# Mutating a nanobody against the FDX-ACB domain

A tyrosine, on a strand it shares with an aspartate and a phenylalanine, is the landmark of this site. The target is the FDX-ACB domain of the phenylalanine--tRNA ligase beta subunit from Bacteroides fragilis. All structures here are modeled, and every outcome is a prediction drawn from them rather than a measurement.

Target sequence: SKFPAVKRDLALLLDKKVQFAEIEKIAYETEKKLLKEVSLFDVYEGKNLEAGKKSYAVSFLLQDESQTLNDKMIDKIMSKLVKNLEDKLGAKLR

Starting nanobody (VHH): QLQLVESGGGLVQAGGSLRLSCTASGFTFWMGWFRQGPGKEREFVASILVSGRTTNYADSVKGRFTISRDNAKNTLYLQMNSLKSEDTAVYYCAAVRGRVSSDYERPSAYDYWGKGTRVTVSS

Predicted complex (target, then binder):
Amino acid sequence: SKFPAVKRDLALLLDKKVQFAEIEKIAYETEKKLLKEVSLFDVYEGKNLEAGKKSYAVSFLLQDESQTLNDKMIDKIMSKLVKNLEDKLGAKLR
Amino acid sequence: QLQLVESGGGLVQAGGSLRLSCTASGFTFWMGWFRQGPGKEREFVASILVSGRTTNYADSVKGRFTISRDNAKNTLYLQMNSLKSEDTAVYYCAAVRGRVSSDYERPSAYDYWGKGTRVTVSS
């Protein structure tokens, strides 16, 4: 592709039972065109979290093959991703 | 509101070592160190994610500085070895609380800041 990809990360607080595949599914359903990859790159389950919780650090690769994404477009996509993850999986940003 | 308090700064000879600490008033996932030399803009030094395993370093400090954290104590550390005169600065602790992260090297990515601790490296 001629246009650069952009990577954005979230640190999510989740119930321990939530699997990464559920995050992937929601993410791709939320942004079918511009989301190219979802990666889990860090996990934390230390005792200083609420009981039954864990943290996933998840990276989202965004790219439009027809243009360079600007910050406004990226922020809109990320806000929609966060909202859906919060609504459907009970995720919280921490 | 999250509060960050740095300590451990001081005067040290070039080639020496110093360990900075930052105590946070609450738990946060993404933390970092920045520094500001005389007449300069605040610049990135290092960052660390909640697990302690995901870290980033400015090229100027890579191999000499080590960032770490103790989540039980809500404390962030910066071990500074092989110090140089160009390391002279006020060092700031910073934290992000669950926001969309775009650039860990930019001060604008961080929501909370300490008041800083001064490090002076003499030749």

Numbering is sequential along each chain, not by an antibody scheme. Initially, binder Ser51, Arg53 and Thr54 gather around target Asp42, while binder Phe27, Val50 and Asn71 meet target Tyr44. Each design is built on and compared with the current lead, the best so far.

## R53N and G98K

With R53N and G98K, the design probably ranks lower and is set aside. Binder Arg53 forms a salt bridge with target Asp42 and a hydrogen bond to the Val43 backbone; the short, neutral asparagine holds no lasting contact. Binder Lys98 gains a backbone hydrogen bond with target Arg94, which may not make up for that loss.

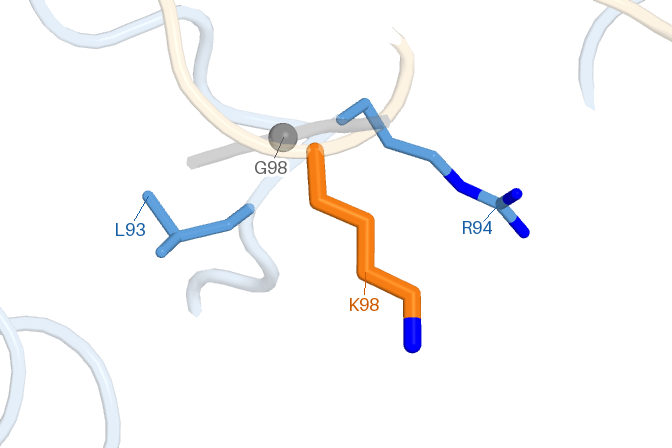
G98K beside target Leu93 and Arg94, with the old side chain gray, the new one orange and target residues blue. Throughout, dashed lines are the polar contacts of just the one model drawn; the text follows the consensus of the predictions, so the two can differ.

## T54I

T54I ranks about level with the current lead, which stays. Binder Thr54 rests on target Phe41 and hydrogen-bonds to Asp42. Isoleucine, lacking a hydroxyl, only grazes that phenylalanine. The pose shifts and binder Phe27 and Phe29 change partners, so gains and losses may cancel.

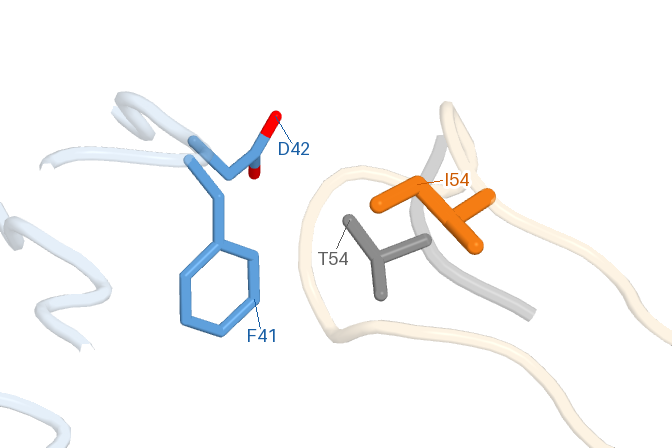
T54I with target Phe41 and Asp42.

## S51I

S51I ranks far lower and is dropped. Binder Ser51 hydrogen-bonds to target Asp42 while lying against Tyr44, and with isoleucine the nanobody cannot be placed reliably. The spot seems to suit a small hydroxyl better than a branched hydrocarbon.

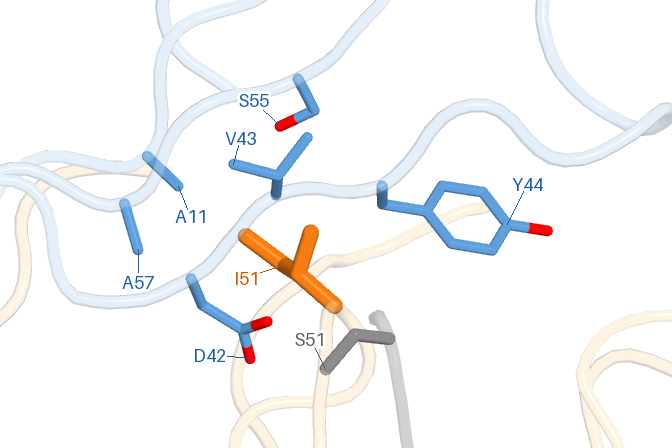
S51I near target Asp42, Val43 and Tyr44.

## V100S and P107E

Together, V100S and P107E rank higher and become the current lead. Binder Val100 leans on target Met78, whereas serine, in a shifted pose, makes a backbone-to-backbone hydrogen bond with target Asp9, as paired strands do. Binder Phe29 moves onto target Phe41 and Ala57. Neither proline nor glutamate at binder position 107 has a stable contact, but this design alone cannot divide the credit.

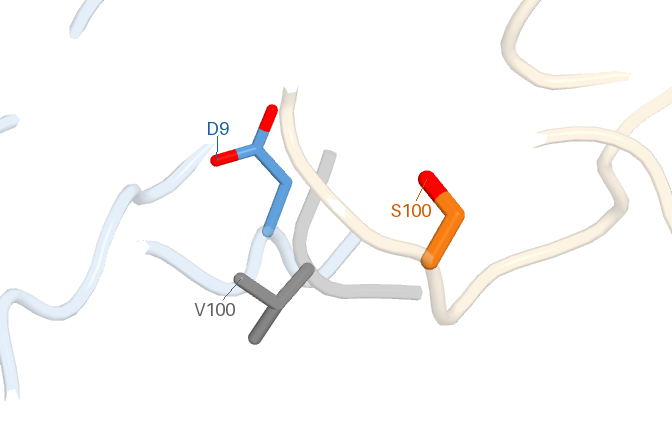
V100S at target Asp9, with the old binder laid onto the new pose.

## F27V

F27V probably ranks lower and is not kept. Binder Phe27 touches target Tyr44, Leu49 and Arg94; valine exchanges the tyrosine for target Asn48. Losing contact between aromatic rings may outweigh the new hydrogen bonds from binder Ser102 to the target backbone.

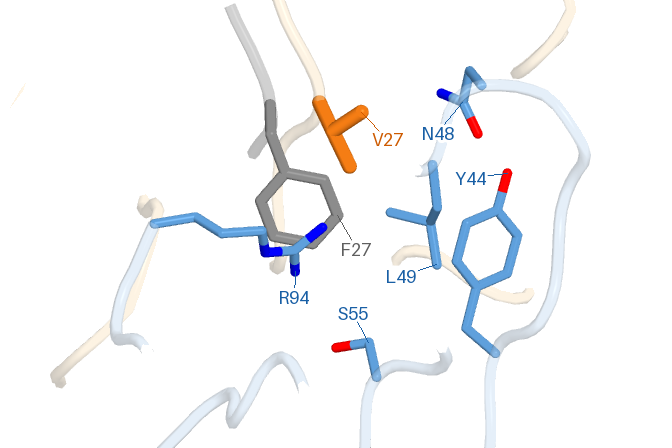
F27V among target Tyr44, Asn48, Leu49 and Arg94.

## R99Y

R99Y leaves the ranking essentially unchanged and is not adopted. Binder Arg99 lies across target Leu10, Met78 and Leu93, with a salt bridge to Asp75 and hydrogen bonds to its backbone and Ser79. Tyrosine covers target Arg8, Leu10 and Met78 and hydrogen-bonds to Asp75. Both offer a long body with a polar tip, which may explain the tie.

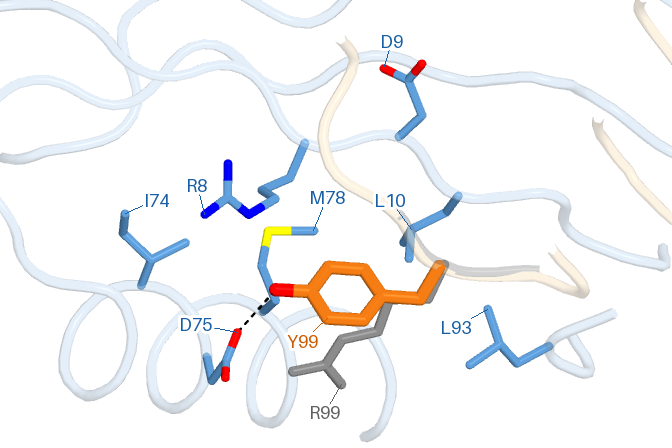
R99Y with target Arg8, Leu10, Asp75 and Met78.

## V50G

The V50G design ranks lower, so valine stays. Binder Val50 sits against target Tyr44. Glycine gives this up for a backbone hydrogen bond to target Asp42, and binder Asn71 loses its hydrogen bond to the tyrosine. A looser fit around that ring is a plausible cause.

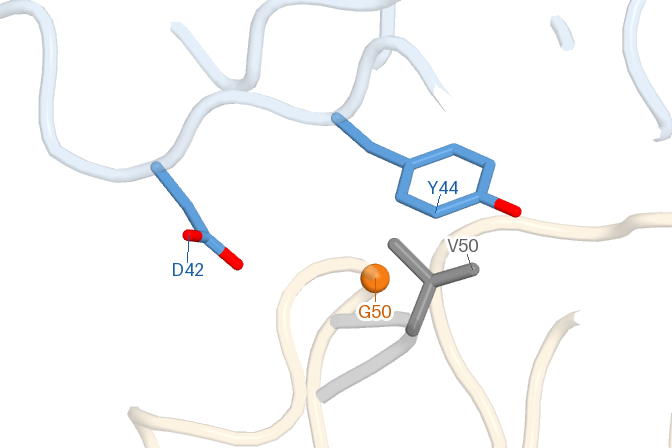
V50G beside target Asp42 and Tyr44.

## S102R

S102R ranks far lower and is discarded. Binder Ser102 touches target Lys7 and hydrogen-bonds to Asp9; the arginine variant yields no trustworthy pose. A long cation may be crowded here, or repelled by target Lys7 and Arg8.

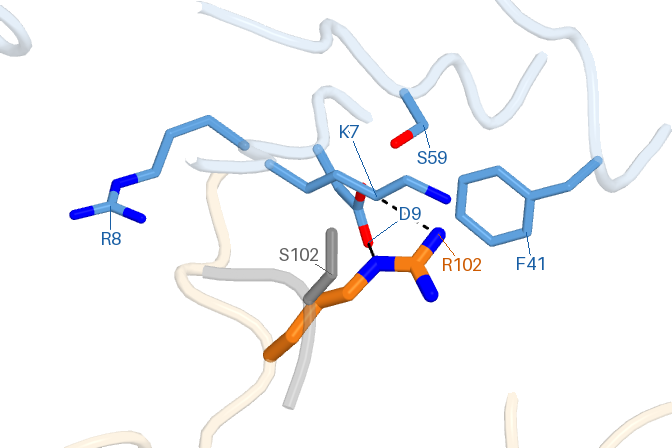
S102R near target Lys7, Arg8 and Asp9.

## R97W

R97W probably ranks lower, and the current lead stands. Binder Arg97 only brushes target Ala11 and Arg94, while tryptophan settles on target Leu93. The cost may be indirect: binder Arg53 loses its salt bridge to target Asp42, and binder Arg99 loses contact with target Leu93 and its hydrogen bond to the Asp75 backbone.

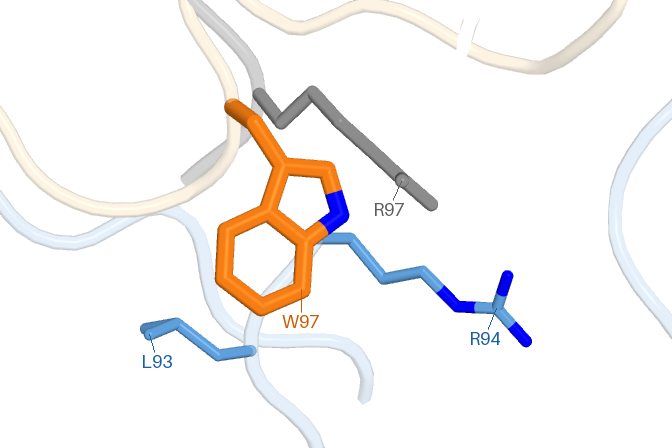
R97W with target Leu93 and Arg94.

## S100V

The reversal S100V ranks far lower, so serine is retained. Binder Ser100 pairs with the backbone of target Asp9, and valine leaves no dependable pose. Because binder Glu107 remains, this singles out serine as necessary for the earlier gain. The contacts do not explain the size of the fall, since the starting nanobody docks with valine.

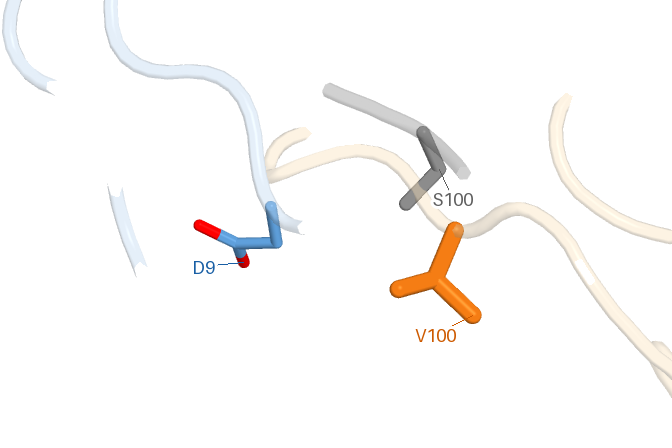
S100V beside target Asp9.

## T54I on the Ser100, Glu107 lead

This time T54I ranks higher and joins the current lead. In this pose binder Thr54 has no persistent contact, so there is no hydrogen bond to sacrifice, and isoleucine adds nonpolar packing against target Phe41. A mutation's value apparently depends on the pose it inherits.

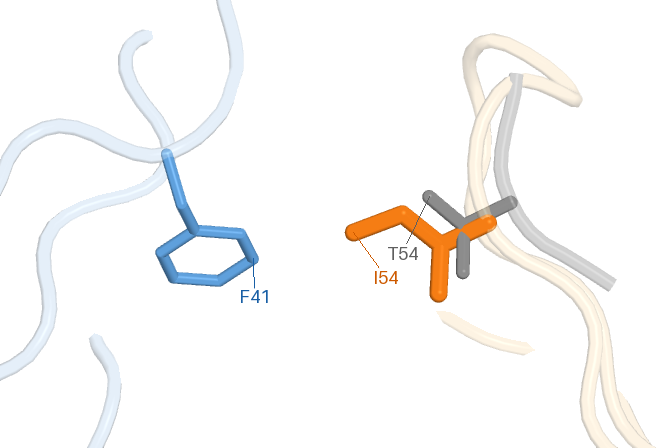
T54I next to target Phe41.

## R99Y on the Ile54 lead

R99Y again ranks about level and is left out. Tyrosine keeps the packing on target Leu10 and Met78 and replaces the salt bridge to target Asp75 with a hydrogen bond. Elsewhere, binder Asn74 gains a hydrogen bond to target Asn48, while binder Ile54 slips off target Phe41.

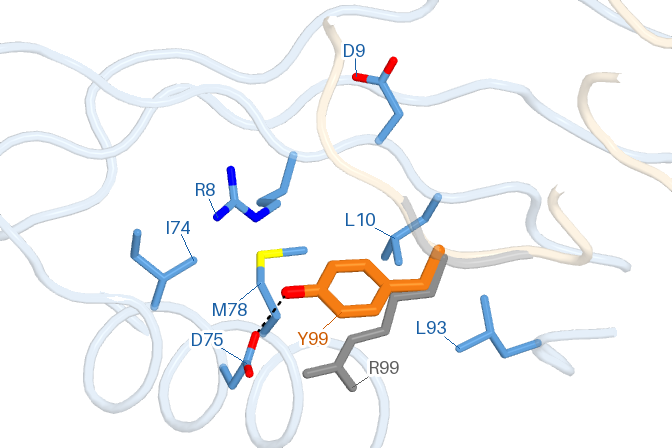
R99Y among target Leu10, Asp75, Met78 and Leu93.

## S51N and Y104K

Combining S51N with Y104K ranks far lower, and neither is kept. Binder Ser51 and Tyr104 hydrogen-bond to target Asp42 and Asp9 respectively, and the mutant finds no convincing placement. Either change could be responsible, though S51I already suggests that position 51 is sensitive.

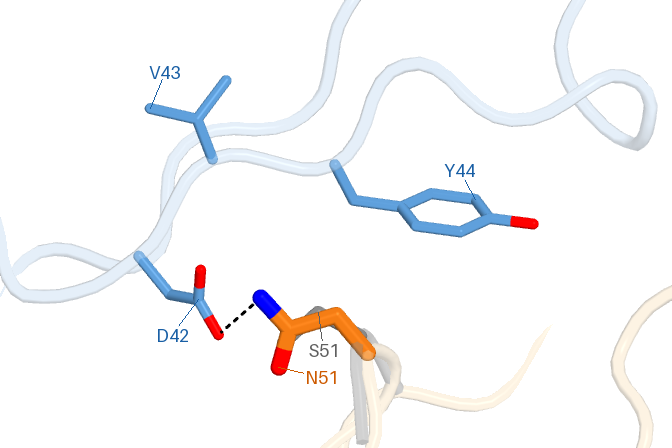
S51N with target Asp42, Val43 and Tyr44.

## L49I and R99Y

L49I with R99Y ranks higher, and both are carried forward. Binder Tyr99 repeats its earlier contacts, and binder Ile49 touches target Phe41 and Asp42 just as leucine does. Since R99Y alone is neutral on the same lead, L49I appears to make the difference, at least alongside tyrosine. Its own contacts do not show why, although binder Ile54 now stays on target Phe41.

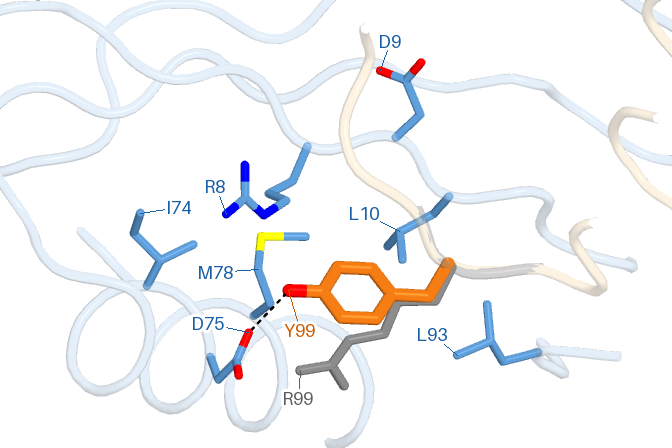
R99Y beside target Arg8, Leu10, Asp75 and Met78.

## I54K and G98L

The pair I54K and G98L ranks lower and is dropped. Binder Lys54 still touches target Phe41. Leucine at binder position 98 adds packing on target Ala11, Leu13, Leu93 and Arg94, keeping glycine's backbone hydrogen bond to Ala11 but losing that to Arg94. Binder Tyr99 switches its hydrogen bond from target Asp75 to Arg8. Either a charge beside the phenylalanine or the altered loop could be the cost.

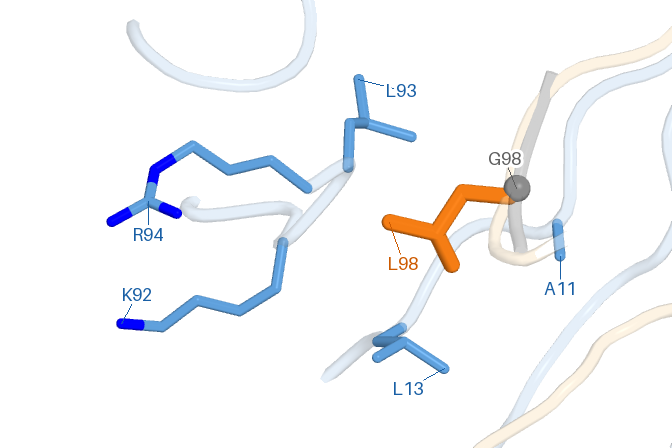
G98L among target Ala11, Leu13, Leu93 and Arg94.

## V50Y and Y99D

With V50Y and Y99D the design ranks far lower, leaving the current lead in place. No reliable pose emerges. Tyrosine may be too bulky where binder Val50 meets target Tyr44. Aspartate removes the ring covering target Leu10 and Met78 and could repel target Asp75. The effects cannot be separated.

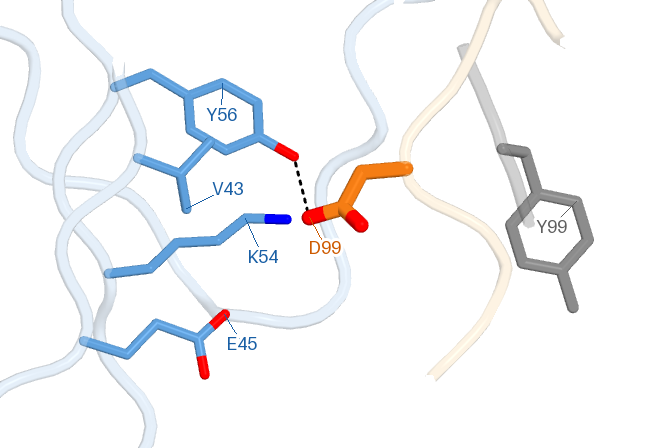
Y99D with target Val43, Glu45, Lys54 and Tyr56, the old binder laid onto the new pose.

## S101N

S101N ranks slightly higher and enters the current lead. Serine and asparagine, both small and polar, each rest against target Arg8, so the contacts leave this small gain unexplained.

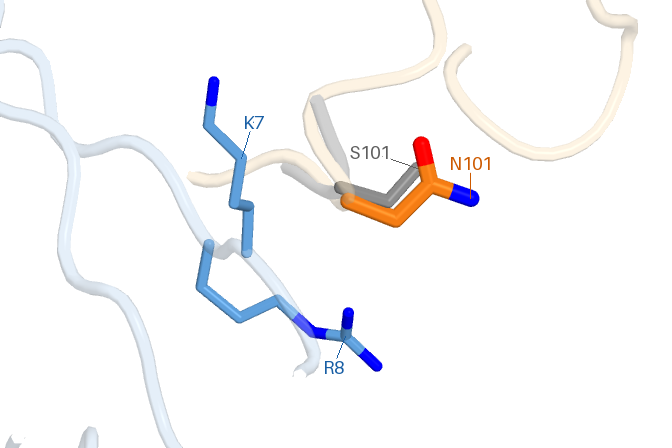
S101N beside target Lys7 and Arg8.

## R53K and G98F

R53K plus G98F ranks about even with the current lead and is not adopted. Binder Lys53 preserves arginine's salt bridge to target Asp42 and hydrogen bond to the Val43 backbone, suggesting that either cation serves. Binder Phe98 keeps the backbone bond to target Ala11 and adds packing on Leu93 and Arg94. Possibly offsetting this, binder Arg97 comes close to the like charge of target Arg94, and binder Tyr99 trades its hydrogen bond to target Asp75 for one to Arg8.

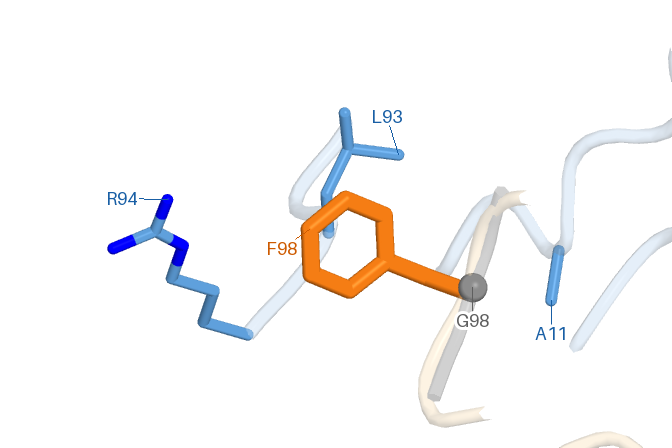
G98F with target Ala11, Leu93 and Arg94.

## The final design and what the target wants

The best design carries L49I, T54I, R99Y, V100S, S101N and P107E. It ranks far higher than the start, with a confidently predicted interface.

Final sequence: QLQLVESGGGLVQAGGSLRLSCTASGFTFWMGWFRQGPGKEREFVASIIVSGRITNYADSVKGRFTISRDNAKNTLYLQMNSLKSEDTAVYYCAAVRGYSNSDYERESAYDYWGKGTRVTVSS

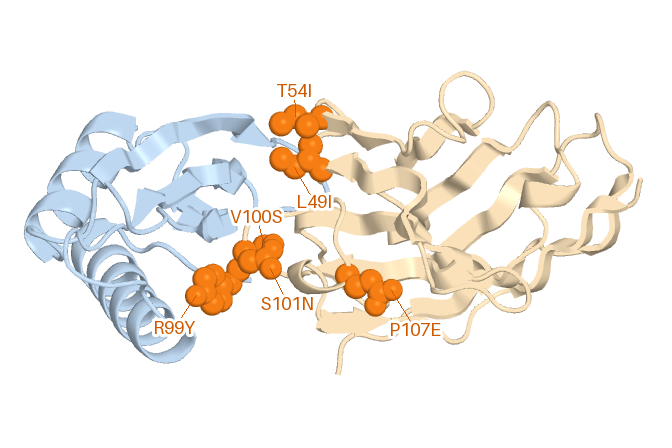
The whole final complex, with the target pale blue, the binder pale orange and side chains that differ from the start as orange spheres.

Along the target strand from Phe41 to Tyr44, the predictions favor a binder with branched nonpolar side chains at 49, 50 and 54 against the rings. Target Asp42 is best met by a small hydroxyl at binder 51 and a cation at 53. An aromatic ring at binder 27 probably helps nearby.

Along target Lys7 to Ala11, they favor backbone pairing through binder Gly98 and Ser100, with binder Ser102 and Tyr104 hydrogen-bonding to target Asp9 and a slight preference for asparagine at binder 101. Binder position 99 takes arginine or tyrosine, either of which spans target Leu10 and Met78 and reaches Asp75.

In the binder, the predictions argue against bulk at 51, arginine at 102, glycine at 50 and a return to valine at 100. Tyrosine at 50 and aspartate at 99 fare poorly as a pair. Designs with large hydrophobic residues at 97 or 98 gain local packing without any improvement in predicted binding.